# Designing a minibinder against a Rhynchospora dirigent protein

The starting design was a 73-residue minibinder whose first strand paired with a strand of its target, a dirigent protein from Rhynchospora. All structures and binding effects described here were predicted by computation, and none was measured in a laboratory.

Target sequence: MSTFTTTVVENKLELVLYLHHIYNGDNATQKIVVQPNGVNSFGSIVAQDWPCYNNLDVSGAKLIARAQGTHTMTSKSGALSWYNSFSLLFQDGSRFPGSTLEVKGINVTEGEWSIVGGTGEFTNAQGTIYKSTVKTMANVDIVKITIHATYKPTKAGN

Starting design: MRNRHIAGNIPDPAQLEALLERLKDVPGVRPRLVEELGDPVLVIETRREVFNVAARLDDEEIERLVRDVLASR

Binder residues Met1, Asn3, His5 and Ala7 made backbone hydrogen bonds along the target stretch from Glu10 to Val16. Between them, Arg4 and Ile6 lay against the target's Glu14, with Arg4 forming a salt bridge. In the following binder loop, Asn9 hydrogen-bonded to the target's Tyr18 and Ile10 rested on its Asn55. In a second patch, binder Glu36, Leu37 and Asp39 met the target loops bearing Lys62, Ser94 and Arg95.

Each round changed binder residues in the running best, initially this design.

## Round 1: I6V

Relative to the running best, I6V was predicted to bind far worse. Ile6, in the first strand, had rested against the target's Glu14, and the valine variant could not be placed reliably. Valine also suits strands but is a carbon shorter, so the extra reach may have mattered.

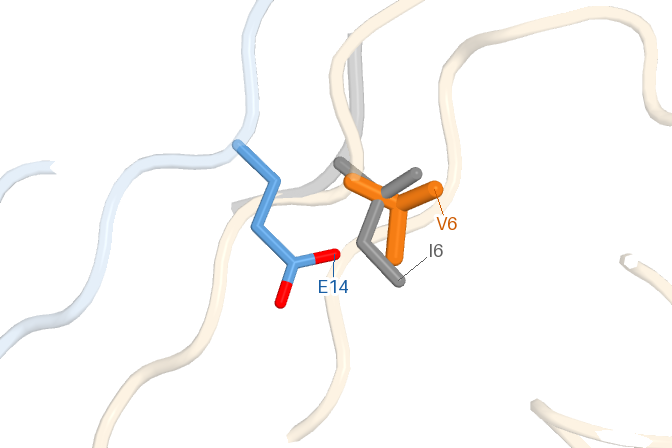
I6V overlaid on the earlier pose near target Glu14, with the old side chain gray, the new one orange and target residues blue. Here and below, any dashes link polar atoms that lie close in one sampled model; the text follows the consensus of the predictions, so the two can differ.

## Round 2: I6K

The I6K variant was also predicted to bind the target far worse. Lysine could in principle have paired with the target's Glu14, but no dependable pose emerged. Opposite charge apparently could not replace isoleucine's branched, nonpolar shape.

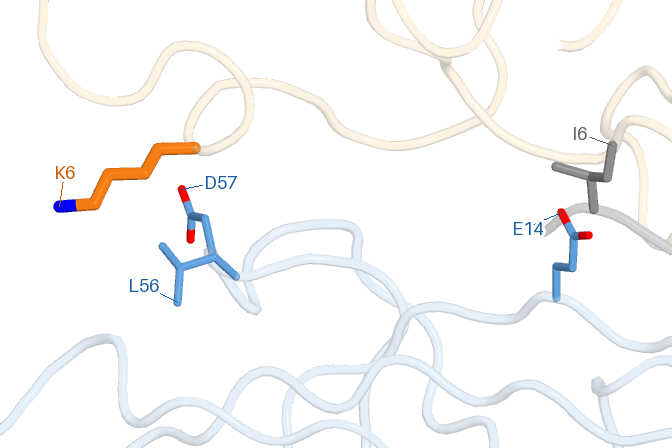
I6K overlaid on the earlier pose, with target Glu14, Leu56 and Asp57.

## Round 3: A7E

The A7E variant versus the running best: the variant was predicted to bind tighter. Glu7 kept alanine's backbone hydrogen bonds to the target's Glu14 and Val16, and reached across to lie against its Arg95 in a salt bridge. That added charge pair probably explained the gain. A7E was carried forward.

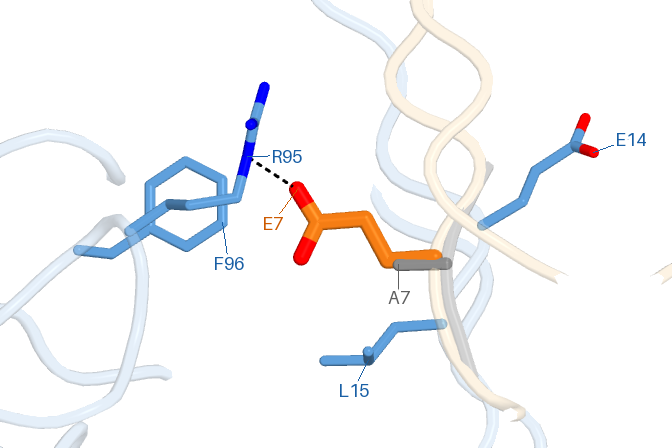
A7E with target Glu14, Leu15, Arg95 and Phe96.

## Round 4: R4W

Relative to the running best, R4W was expected to bind worse. Tryptophan still covered the target's Lys12 and Glu14, and it removed a positive charge close to Lys12, but it gave up the Glu14 salt bridge. Binder Ile6 also lost touch with Glu14, while Arg2 settled against the target's Glu10. The bridge seemed worth more than relief from repulsion.

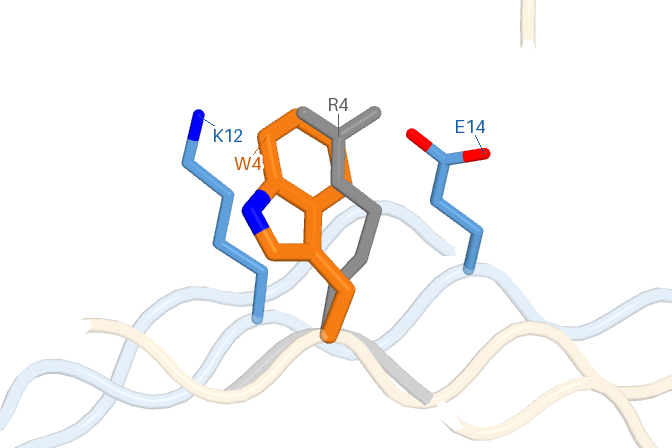
R4W with target Lys12 and Glu14.

## Round 5: I6N

The I6N variant was predicted to bind the target far worse. Where isoleucine had met the target's Glu14, small, polar asparagine left the complex without a trustworthy pose. Like valine and lysine, it may have lacked the right nonpolar shape.

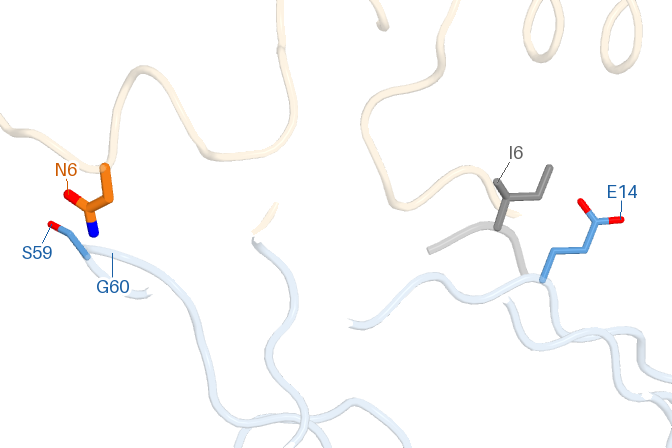
I6N overlaid on the earlier pose, with target Glu14, Ser59 and Gly60.

## Round 6: L37N and N52S

Against the running best, the variant with L37N and N52S was predicted to bind far more weakly, and its placement was uncertain. Leu37, in a binder loop, had leaned on the target's Arg95, while Asn52, in the fourth strand, had no consistent target contact. Losing leucine's nonpolar surface was a plausible cause, but neither change was tested alone.

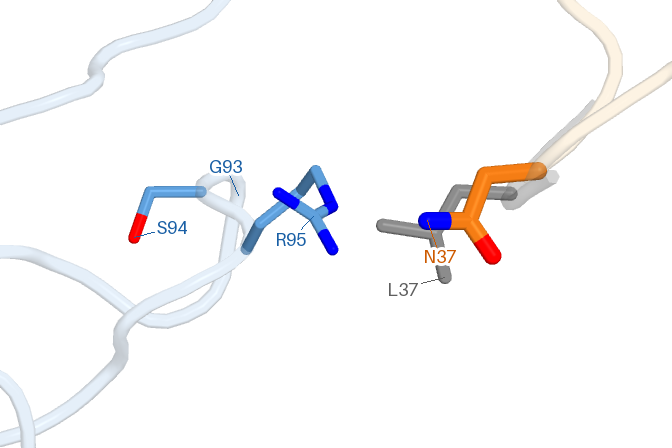
L37N with target Gly93, Ser94 and Arg95.

## Round 7: R4Y

Relative to the running best, R4Y was computed to bind worse. Tyrosine stayed against the target's Lys12 but lost all of arginine's contact with Glu14. Binder Ile6 left Glu14 too, although His5 gained contact with the target's Leu13. Again, an aromatic ring seemed a poor substitute for the charge pair.

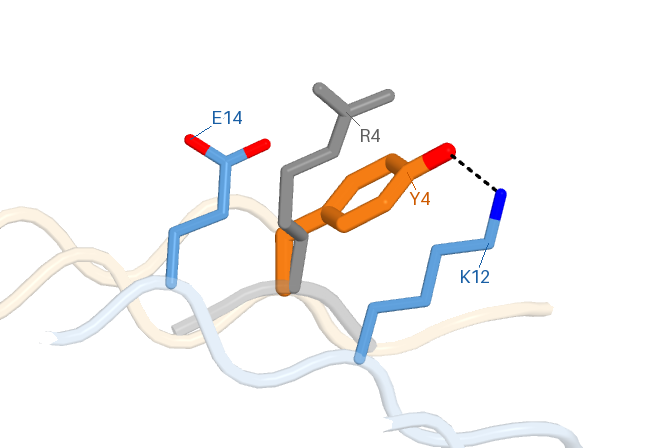
R4Y with target Lys12 and Glu14.

## Round 8: N3M

The N3M variant was predicted to bind the target far worse. Asn3, early in the first strand, had made backbone hydrogen bonds with the target's Glu10 and Lys12 and a further bond to Asn11. Methionine yielded no reliable pose, perhaps because a long, nonpolar side chain suited this polar spot poorly.

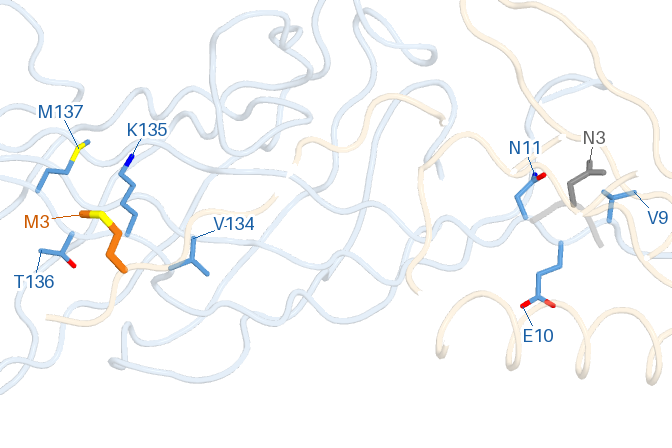
N3M overlaid on the earlier pose, with target Val9, Glu10, Asn11 and Val134 through Met137.

## Round 9: L37F

Set against the running best, the L37F variant was predicted to bind more weakly. Phenylalanine lay against the target's Arg95 just as leucine had, so the contacts did not explain the loss.

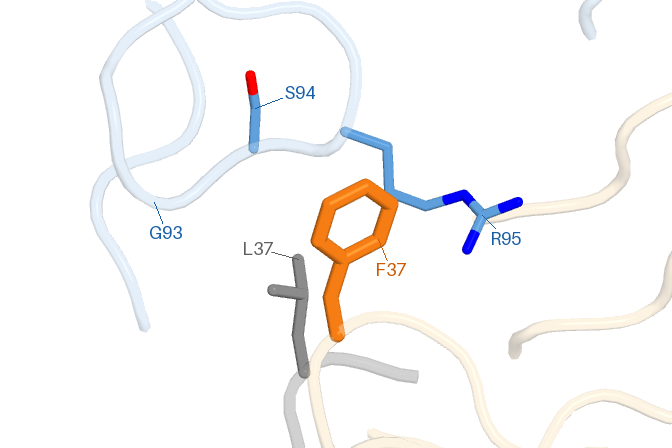
L37F with target Gly93, Ser94 and Arg95.

## Round 10: H5Y

Relative to the running best, H5Y was predicted to bind better. Tyr5 retained the first strand's backbone hydrogen bonds with the target's Lys12 and Glu14 and added contact with its Arg95 and Phe96. The larger ring probably covered more of that surface, outweighing a lost backbone bond between binder Asn3 and target Glu10. H5Y joined A7E in the running best.

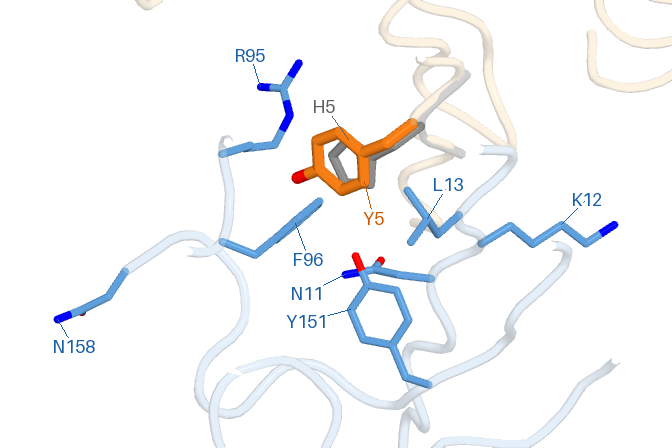
H5Y with target Asn11, Lys12, Leu13, Arg95, Phe96, Tyr151 and Asn158.

## Round 11: N3T and L37T

The variant with N3T and L37T was expected to bind the target far worse. Yet Thr3 kept the backbone bond to the target's Lys12, and Thr37 kept the one to its Lys62. The contacts offered no explanation, and the two effects could not be separated.

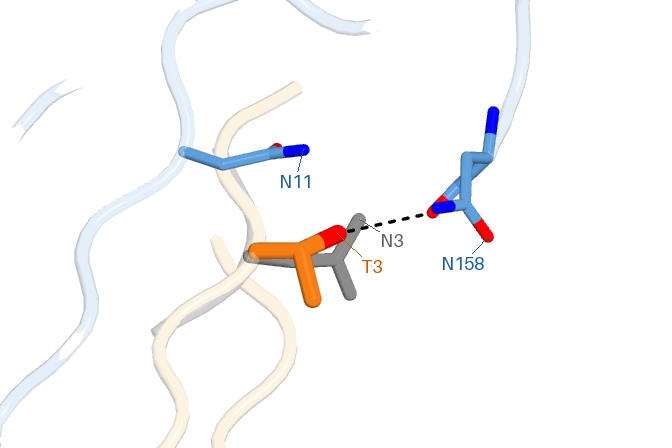
N3T with target Asn11 and Asn158.

## Round 12: N9I and R64E

N9I with R64E versus the running best: the variant was predicted to bind more weakly. Ile9 could not form asparagine's hydrogen bond to the target's Tyr18 and only grazed Val16, Tyr18 and Asn54. In the binder's second helix, Arg64 had brushed the target's Glu14, whereas Glu64 made no lasting contact. Either change could have been responsible, and contacts gained by binder Asn3, Tyr5 and Glu7 did not compensate.

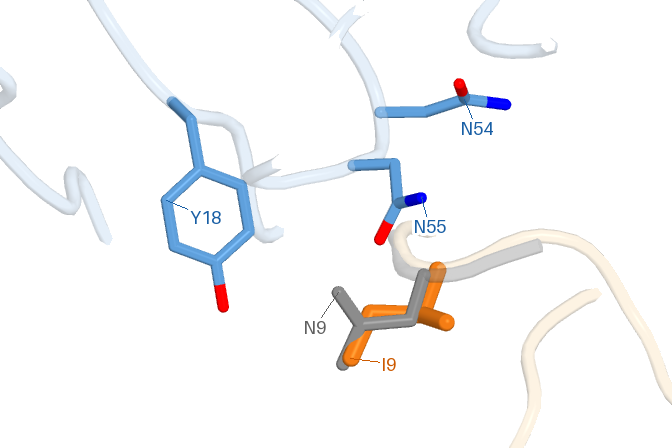
N9I with target Tyr18, Asn54 and Asn55.

## Round 13: I10P

Relative to the running best, I10P was computed to bind better. In the loop after the first strand, Ile10 had rested on the target's Asn55, whereas Pro10 sat against Asn54. Binder Asn9 gained a hydrogen bond to Asn55, Asn3 recovered its backbone bond to Glu10, and Glu7 lay against Arg95. Proline restricts the backbone and may have held the loop in a useful shape. I10P was kept.

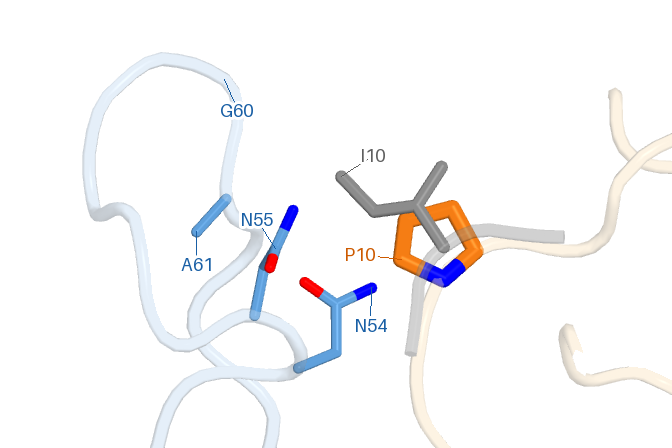
I10P with target Asn54, Asn55, Gly60 and Ala61.

## Round 14: R4Q and Y5H

The variant with R4Q and Y5H was predicted to bind the target far worse and had no dependable pose. It removed both the charge that paired with the target's Glu14 and the tyrosine ring, which at this stage lay against the target's Asn11. Both losses could have contributed.

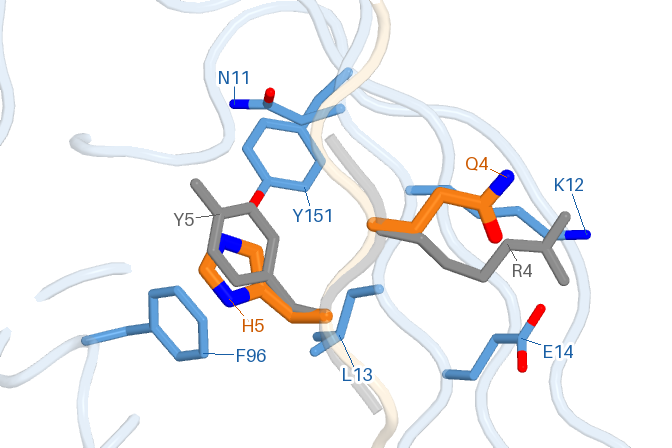
R4Q and Y5H overlaid on the earlier pose, with target Asn11 through Glu14, Phe96 and Tyr151.

## Round 15: R4Q

Compared with the running best, R4Q alone was predicted to bind far more weakly. Glutamine touched the target's Lys12 but not Glu14, and binder Asn9 lost its bond to the target's Asn55. Neutral glutamine, like both aromatic replacements, lacked the salt bridge, pointing to arginine's charge as the key feature.

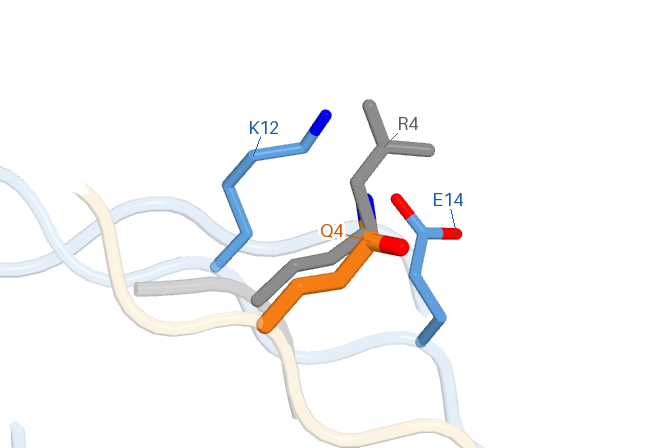
R4Q with target Lys12 and Glu14.

## Round 16: I6K and E36M

Relative to the running best, I6K with E36M was expected to bind far worse, and the binder could not be placed reliably. Ile6 had only lightly touched the target's Glu14, while Glu36, in the second strand, had formed a salt bridge with its Arg95. I6K had been enough to unsettle the pose in round 2, so the cost of E36M remained unknown.

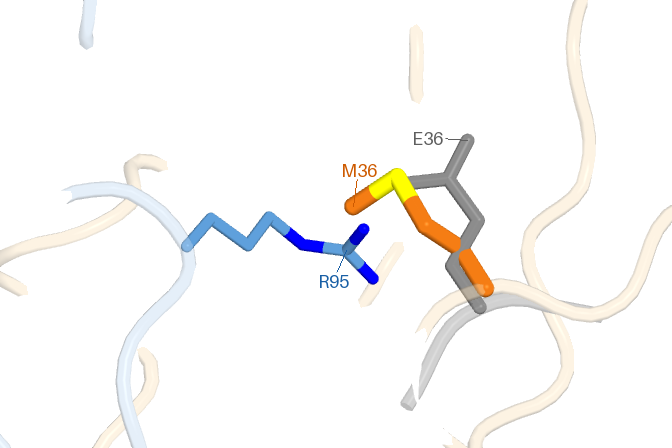
E36M overlaid on the earlier pose, with target Arg95.

## Round 17: N3T and R4W

The variant with N3T and R4W was predicted to bind the target worse. Thr3 kept the backbone bonds but lost asparagine's bond to the target's Asn11, and Trp4 again lacked the Glu14 salt bridge. Binder Tyr5 gained contact with Phe96, while Leu37 left Arg95. Given round 4, R4W was the likelier cause.

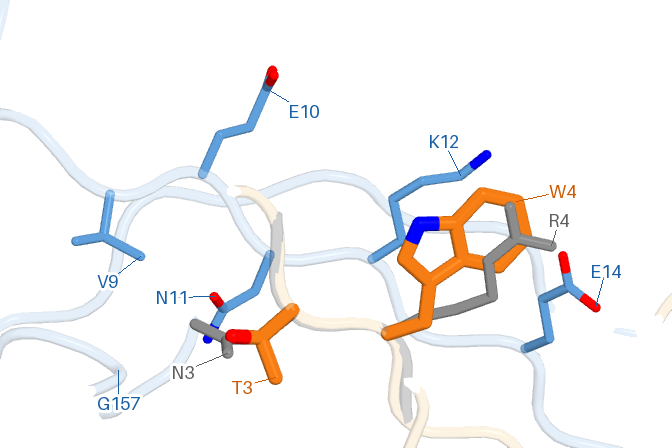
N3T and R4W with target Val9 through Lys12, Glu14 and Gly157.

## Round 18: N3T and A54S

N3T with A54S versus the running best: the variant was predicted to bind tighter. Thr3 kept the backbone bond with the target's Lys12, lost the one with Glu10, and made a backbone hydrogen bond to Asn11. In the fourth strand, Ser54 lost alanine's faint contact with the target's Arg95, but binder Asn52 gained a hydrogen bond to that arginine.

Binder Arg2 traded a salt bridge with Glu10 for a bond to its backbone, Tyr5 shifted from Asn11 to Phe96, and Glu7 lay less closely against Arg95. Threonine's preference for strands may have helped, but neither change could be credited alone. Both were carried forward.

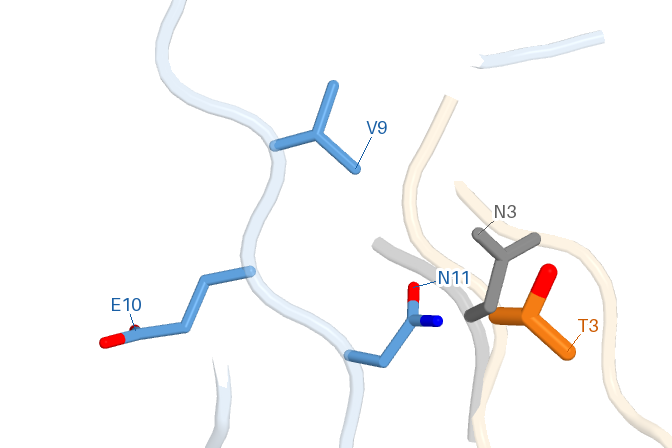
N3T with target Val9, Glu10 and Asn11.

## Round 19: Y5Q and E7W

Relative to the running best, Y5Q with E7W was predicted to bind far worse. Both positions kept their backbone bonds. Gln5 touched the target's Leu13 and Phe96 and hydrogen-bonded to Arg95, while Trp7 spread over its Leu15, Ile64, Phe90 and Ser94 through Phe96. However, the tyrosine ring, the Glu7 salt bridge and binder Asn52's bond to Arg95 were gone. Broader contact apparently could not replace them.

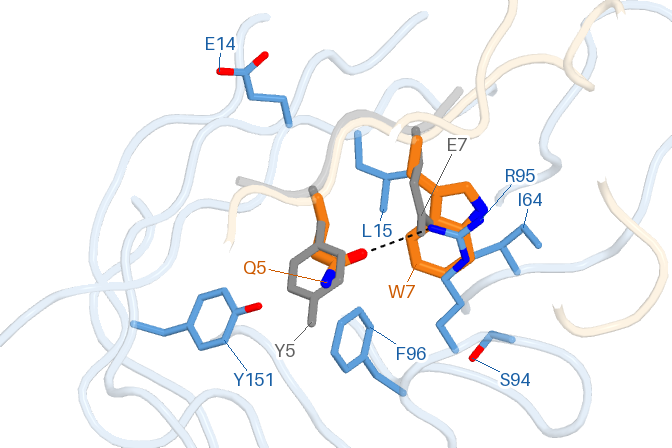
Y5Q and E7W with target Glu14, Leu15, Ile64, Ser94 through Phe96 and Tyr151.

## The final design and what the target wants

The best design came from round 18 and carried N3T, H5Y, A7E, I10P and A54S. It had a confidently modelled interface and was predicted to bind far better than the starting design.

Final design: MRTRYIEGNPPDPAQLEALLERLKDVPGVRPRLVEELGDPVLVIETRREVFNVSARLDDEEIERLVRDVLASR

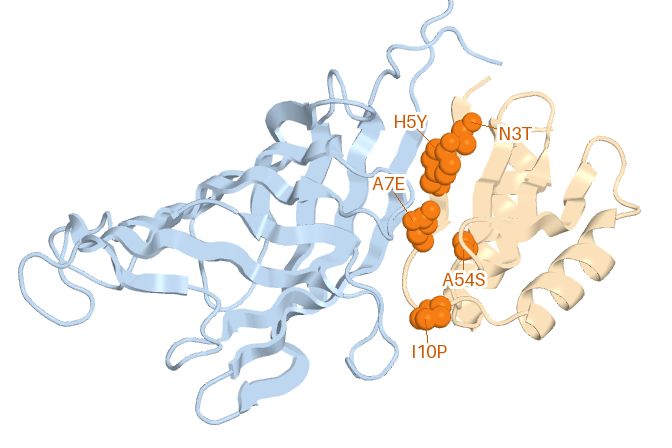
The whole final complex, with the target pale blue, the binder pale orange and side chains that differ from the start as orange spheres.

The predictions favored a binder strand paired with the target's Lys12 to Val16, with distinct needs on each face. Toward Glu14, they favored positively charged Arg4 and nonpolar Ile6. Toward Arg95 and Phe96, they favored aromatic Tyr5 and acidic Glu7. Position 3 suited a small polar residue, with threonine favored only alongside A54S.

Beyond the strand, the preferred loop held Asn9, hydrogen-bonding to the target's Tyr18 and Asn55, followed by rigid Pro10. Binder Glu36, Leu37 and Asn52 gathered around Arg95, and Asp39 paired with Lys62. No tested replacement improved on Leu37, while the individual value of the other three was not established.

The predictions argued against neutral residues at position 4, valine, lysine or asparagine at position 6, methionine at position 3, phenylalanine at position 37, and trading Tyr5 and Glu7 together for glutamine and tryptophan.